Editing a minibinder against a Pseudomonas TetR/AcrR regulator

The target was a TetR/AcrR family transcriptional regulator from Pseudomonas aeruginosa, possibly just one domain of it. The site was a largely helical surface with a greasy middle, charged edges and an adjoining loop. All structures and outcomes here were computed, and none was measured.

Target sequence: MTSNRLDKRELILAKGSEVMTRRGYHGTGVLEIVQAARIPKGSFYHYFDSKEAFAQQALEHVYAPRLARYAQALGDSRFSPRKRVLRYYGELLEHFARQEKPEYHCFIGSLSFEMAELSPPIAAKVESILQASARILQDCLEQARGGGG

Starting 70-residue minibinder: MPFSPAEQRLMDALRALLANGEPLSDEQRKRQISELVKQLEVSIRPRQTEEERKEIRELFEKAIDKLIER

In silico complex, binder last:
Amino acid sequence: MTSNRLDKRELILAKGSEVMTRRGYHGTGVLEIVQAARIPKGSFYHYFDSKEAFAQQALEHVYAPRLARYAQALGDSRFSPRKRVLRYYGELLEHFARQEKPEYHCFIGSLSFEMAELSPPIAAKVESILQASARILQDCLEQARGGGG
Amino acid sequence: MPFSPAEQRLMDALRALLANGEPLSDEQRKRQISELVKQLEVSIRPRQTEEERKEIRELFEKAIDKLIER
Repeated sequence: MTSNRLDKRELILAKGSEVMTRRGYHGTGVLEIVQAARIPKGSFYHYFDSKEAFAQQALEHVYAPRLARYAQALGDSRFSPRKRVLRYYGELLEHFARQEKPEYHCFIGSLSFEMAELSPPIAAKVESILQASARILQDCLEQARGGGG
Repeated sequence: MPFSPAEQRLMDALRALLANGEPLSDEQRKRQISELVKQLEVSIRPRQTEEERKEIRELFEKAIDKLIER
């Protein structure tokens, strides 16, 4: 019962963020979001108070798993801190070189450029994600400077 | 094929970091790391040639070494 609602919310977040990345915030209406998720038009406001609230939650949905993977990679004690950083970004670069489709969409970049001056809540969410990433990298590089100890 | 504007900003940020021959203060290092993360999140995209990827990797490696030097 409750799992079906959670599945639909996550589907709307996934599909809506894809559309919003391609069309921009102002170029994406609620109708485009629900159509991408293949749900009834009236269902959007059951899950989200506004398009602005949707965008904030979509940023969290997209980037929380990426932050977790980043933290795991940069905390991987099998490798030196320096090697962790170089491996992570080297593999990321090679991953995108192999993509024939634009599967990696720069959602945070798109929202940041468009909305930084227009939506304090979206700007704050963008900033919190970037700060979390920066802290992970900073901690790893500080370990490299300390030589493990 | 030319670098995108985002890729060019990343390359410019990396070069600017390396052009400073003086050791970074703790405050400068934290600011540079935050800027680097921002540029990395927006810059990597498909269709980079092998030569472009090598150039980015080499410059990035030097920047990381600058950020960890004592």

Initially, the binder's second helix laid I33, V37 and L40 across target Y89 and the stretch from S133 to L141. Its third helix set F60, I64 and I68 against target V85, L86 and L141, with salt bridges to target R82 and E94 nearby. Each step edited the incumbent, meaning the best design so far, and was compared with it. Edited residues are always the binder's.

When it came to R29I, R45S and R70Y in step one, predicted binding got much worse. R29 had rested against target R145 despite their shared positive charge, and isoleucine only grazed it. S45 made faint contact with the target's loop, as R45 had. At the tail, Y70 hydrogen bonded to target R145 through its own backbone, while binder E69 lost its bond there. No single edit could be blamed.

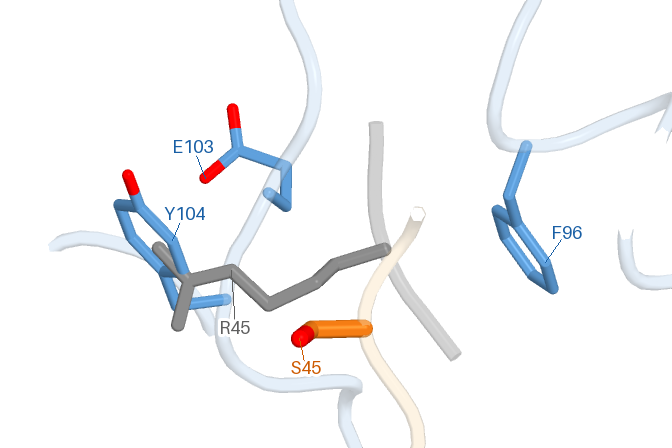
R45S near target F96, E103 and Y104, with the old side chain gray, the new one orange and target residues blue. In every panel, a dashed line is a polar contact in that particular model; the text counts only contacts that most of the models share.

Step two's R29V, I33V and E61A seemed not to matter for predicted binding, so the incumbent stayed. V29 hardly reached the target, V33 traded target L141 for A134, and A61 kept target L86 but gave up the salt bridge to R82. A new bridge from binder D26 to target R145 may have compensated. Either way, the E61 bridge looked dispensable in this combination.

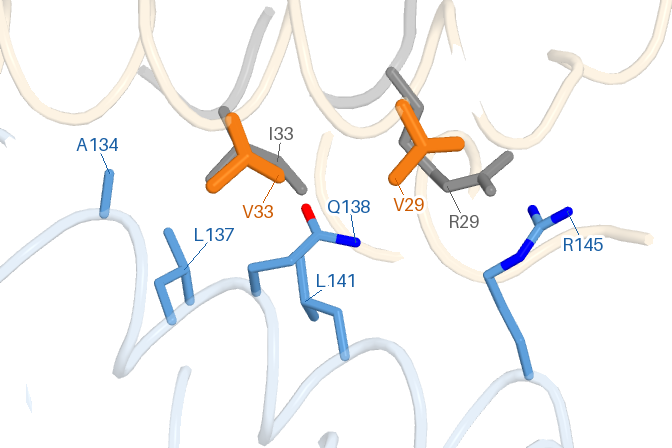
I33V and R29V beside target A134, L137, Q138, L141 and R145.

Against the incumbent, the E41S, E61R and I68F variant of step three lost heavily on predicted affinity. Serine merely brushed target L130, where E41 had packed. R61 put a positive charge where glutamate had paired with target R82, and made little contact. F68 added target P81 and V85 but let go of R145, and binder R53 lost its bridge to target E94. Charge reversal and extra bulk were both plausible culprits.

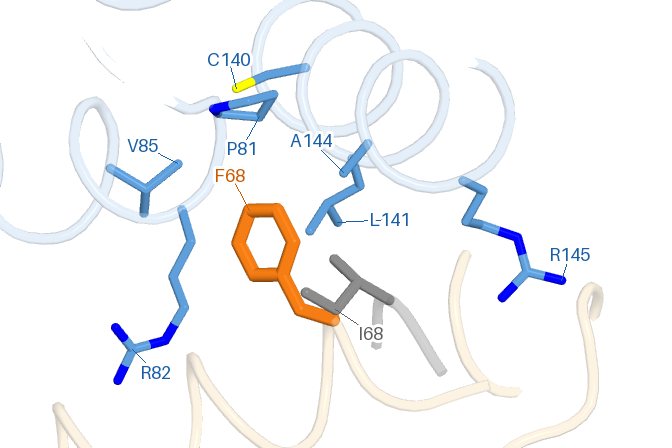
I68F among target P81, R82, V85, L141, A144 and R145.

With I68Y alone in step four, predicted binding became far weaker. Isoleucine, near the end of the third helix, had nestled among target R82, L141, A144 and R145. Tyrosine kept only R82 and A144, and the binder also lost E61's salt bridge and the tail's hydrogen bonds to target R145. I inferred that this spot suited a compact aliphatic side chain, and that a long, polar-tipped ring unsettled its neighbours.

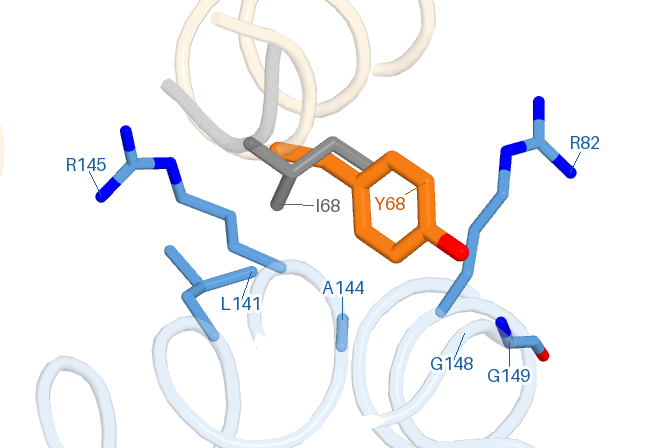
I68Y with target R82, L141, A144 and R145.

Step five's E7T appeared to help predicted binding, and it became the incumbent. Position 7 sat in the first helix, and neither glutamate nor threonine had any lasting contact with the target. The edit removed a negative charge, but the contacts did not explain the gain.

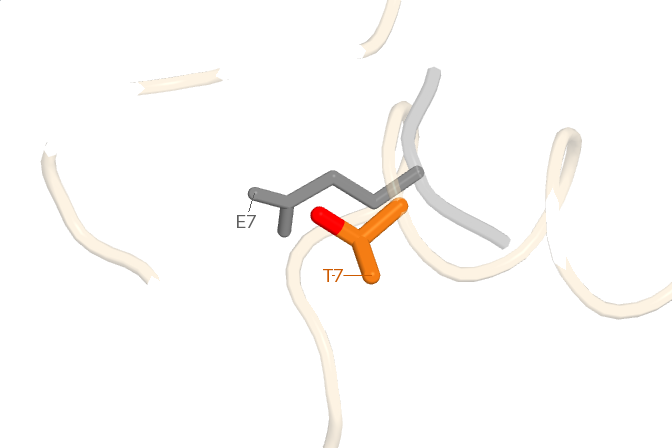
E7T, with no target residue close enough to be drawn.

In step six, the F60W, E69Q and R70Q variant lost to the incumbent on predicted affinity. F60 had covered target V85, L86 and Y89, and the larger tryptophan dropped L86. Q69 kept the hydrogen bond to target R145, as a backbone interaction would allow, but Q70 lost the one arginine had made. Either the ring's fit or the looser tail could have been responsible.

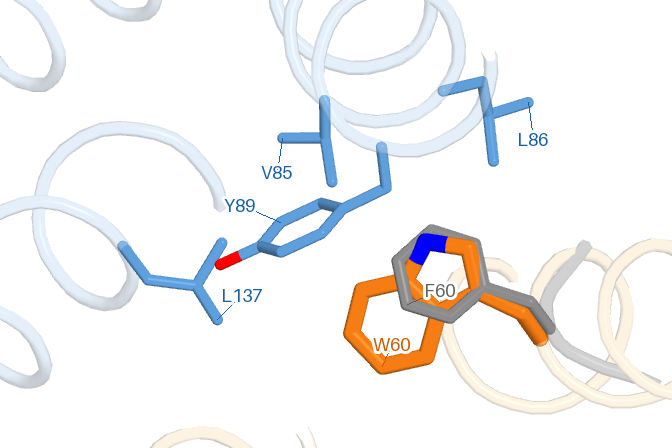
F60W against target V85, L86, Y89 and L137.

As for R29Q, F60I and I68Y in step seven, modelled binding fell sharply. Q29 only skimmed target R145, and I60 held target Y89 but lacked phenylalanine's reach to V85 and L86. Y68 found a hydrogen bond to the backbone of target A144 while losing R82 and L141. Since I68Y had been costly by itself, this said little about the other edits.

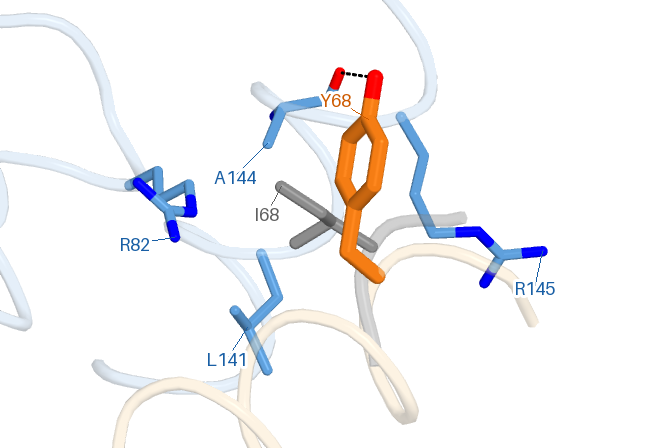
I68Y beside target R82, L141, A144 and R145.

Step eight's R29E, L36Q and F60Y seemed to hurt predicted binding badly. Glutamate might have been expected to pair with target R145, yet E29 made no persistent contact. Y60 retained phenylalanine's partners, but the pose shifted and binder I33 came off target L137, Q138 and L141. Position 36 had no stable target contact before or after, so the polar glutamine may have disturbed the binder's own core, though that was not isolated.

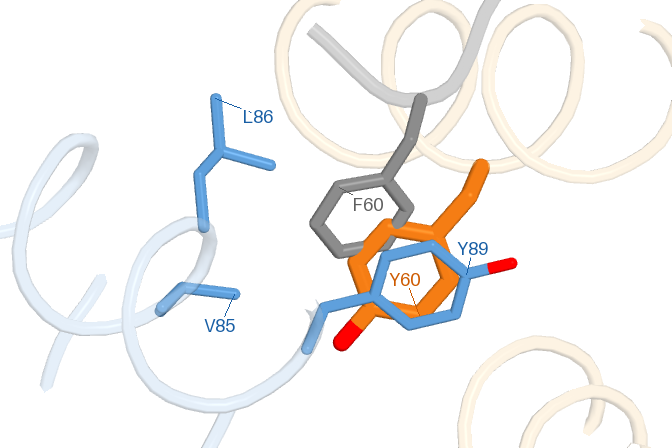
F60Y against target V85, L86 and Y89.

Step nine's I33R, R53E and I64E variant fell far behind the incumbent on predicted affinity. It could not be placed reliably, leaving only the old contacts to interpret. I33 and I64 had both leaned on target L141 and its greasy neighbours, where a charge would be expensive to bury. R53 had paired with target E94, which glutamate would tend to repel. Any of these could have done the damage.

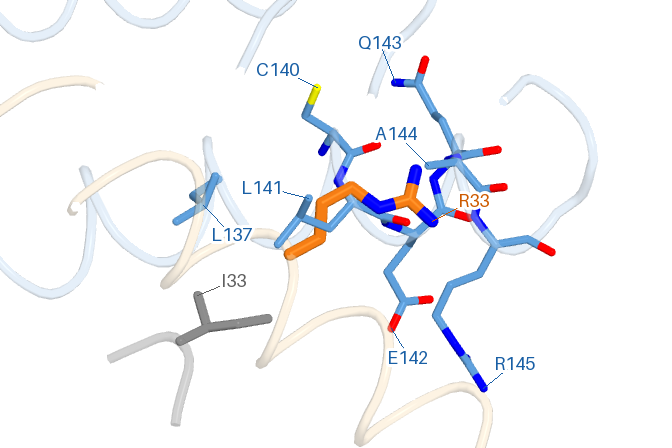
I33R laid onto the earlier design's pose, near target L137, L141 and R145.

When it came to S34A in step ten, predicted binding stayed about where it was, and the edit was not kept. Both serine and alanine just grazed target A134 from the second helix, so the hydroxyl apparently contributed little.

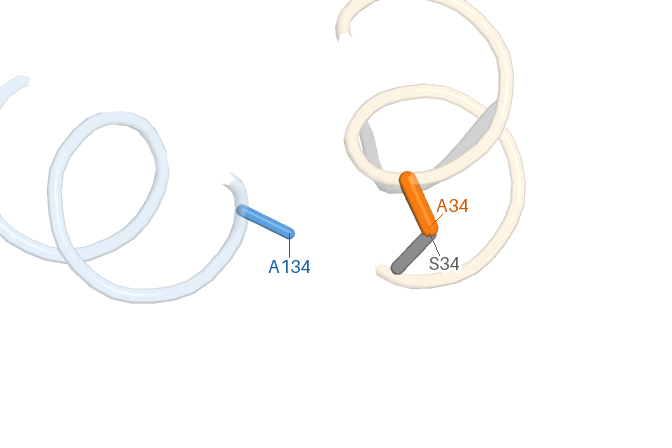
S34A next to target A134.

R47K, in step eleven, seemed to make no real difference to predicted binding and was also left behind. In the loop between the binder's second and third helices, arginine had lain against target P102, whereas lysine lay against A97. Both are long, flexible and positive, which probably let one contact substitute for another.

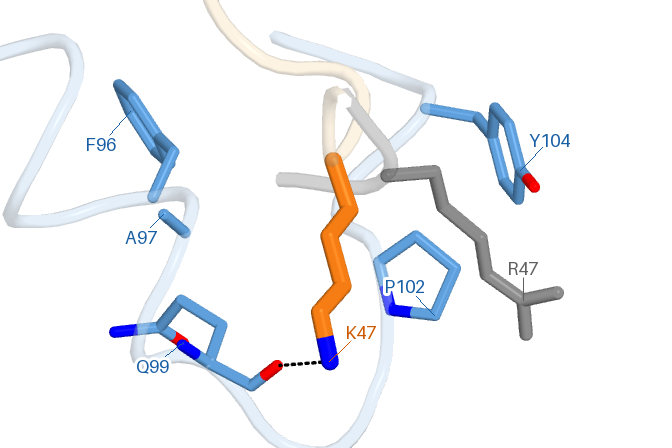
R47K near target F96, A97, Q99, P102 and Y104.

Step twelve's L18T variant tied with the incumbent on predicted affinity and did not replace it. Neither leucine nor the smaller, more polar threonine engaged the target consistently from this first-helix position.

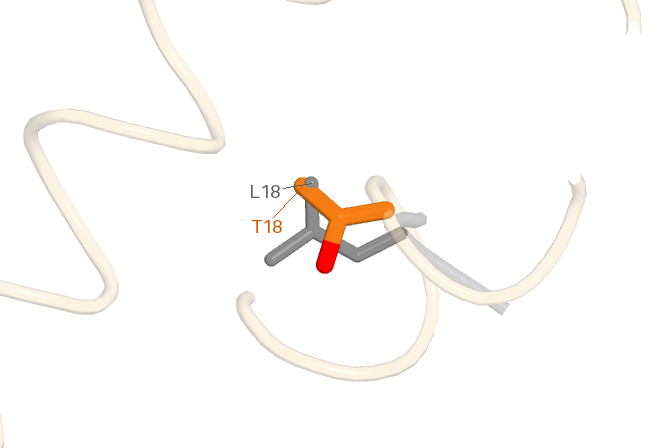
L18T, with no target residue within drawing distance.

With R45H, P46L and Q48H in step thirteen, predicted binding got better, and all were carried forward alongside E7T. In the incumbent, R45 had rested on target Y104, whereas H45 settled against F96, E103, H105 and C106. L46 and H48 touched the target only lightly, like their predecessors, and binder R53 added packing against target E94. The compact histidine ring may have fitted the target's loop better, but removing proline could also have freed the backbone, so the credit belonged to the group.

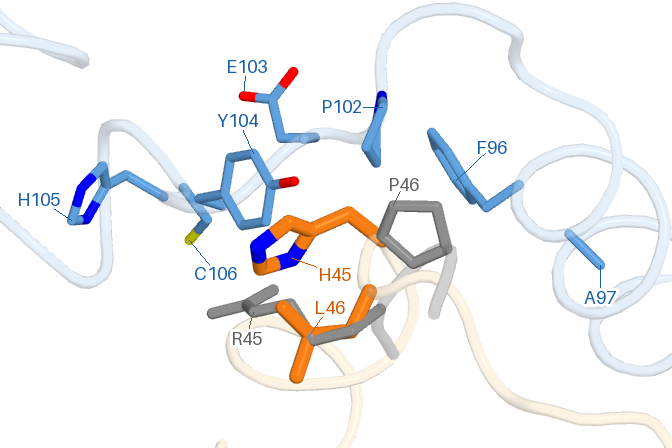
R45H and P46L beside target F96, E103, Y104, H105 and C106.

Step fourteen's I44L, H48M and L67I appeared to do serious harm to predicted binding. No dependable binding arrangement emerged. In the incumbent, loop residue I44 had sat against target Y89, L92 and L93, H48 had been peripheral, and L67 had met target L141 from the third helix. Leucine and isoleucine differ only in branching, so exact shape may have mattered, although H48M could not be ruled out.

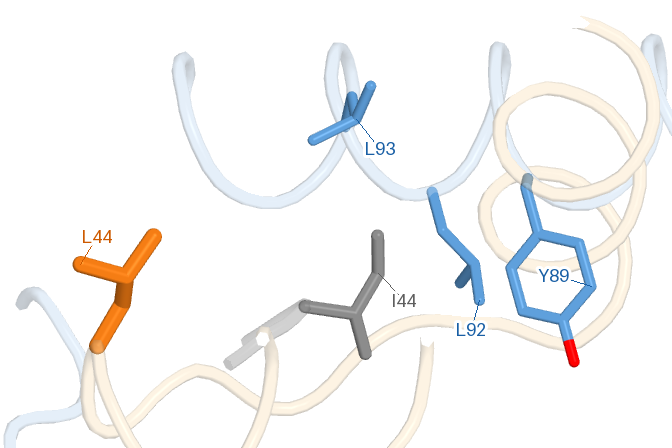
I44L laid onto the earlier design's pose, with target Y89, L92 and L93.

Against the updated incumbent, S34A in step fifteen drew level on predicted affinity and was not adopted. The contact with target A134 stayed marginal. Elsewhere, binder R47 gained a hydrogen bond to target E100's backbone and binder I68 lost one to target R145, with no evident net effect.

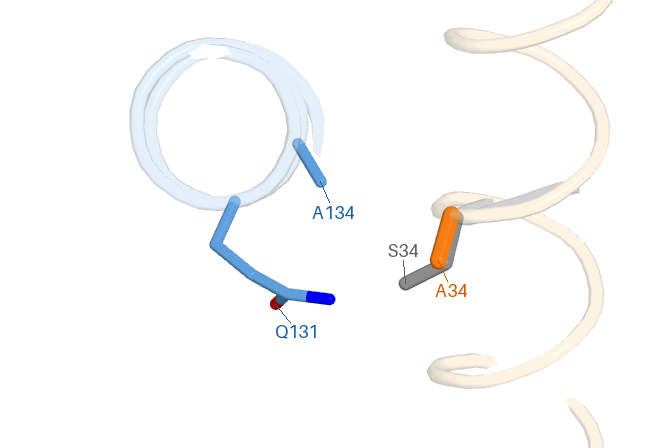
S34A near target Q131 and A134.

For V37T, E41D and E61D in step sixteen, predicted binding got worse. Threonine put a hydroxyl where valine had met target L137, and that contact went. The shorter D41 lost target I108 but hydrogen bonded to S133, while D61 no longer bridged to target R82. Because E61A had shed that bridge in a tied variant, the thinner hydrophobic packing was a reasonable suspect, though unproven.

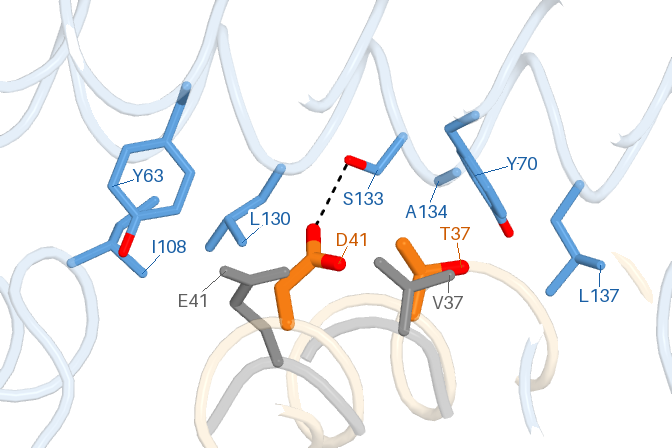
V37T and E41D with target I108, L130, S133, A134 and L137.

The overall best was therefore the step thirteen design, carrying E7T, R45H, P46L and Q48H. It was predicted to bind far better than the start, with a confidently modelled interface.

Final sequence: MPFSPATQRLMDALRALLANGEPLSDEQRKRQISELVKQLEVSIHLRHTEEERKEIRELFEKAIDKLIER

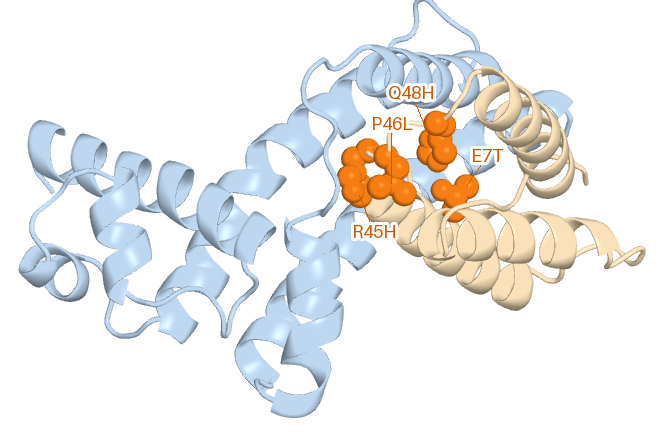
The whole final complex, with the target pale blue, the binder pale orange and side chains that differ from the start as orange spheres.

For this target, the predictions favored a closely fitted hydrophobic centre. That meant binder I33 and V37 against target A134 and L137, L40 and I44 against target Y89, F60 across target V85, L86 and Y89, and I64, L67 and I68 around target L141. At the edges, they favored positive R53 and R57 facing target E94, acidic E61 and D65 facing target R82, E41 reaching target I108 and L130, and the H45, L46 and H48 combination beside the target's loop. Binder positions 18, 34 and 47 tolerated the edits tried, and threonine at 7 was preferred for no visible reason.

The clearest thing to avoid was tyrosine at 68. With less certainty, since those edits came in groups, the predictions also argued against charged or polar residues in the greasy centre, replacing F60, reversing the charge at 53 or 61, and swapping leucine and isoleucine at 44 and 67.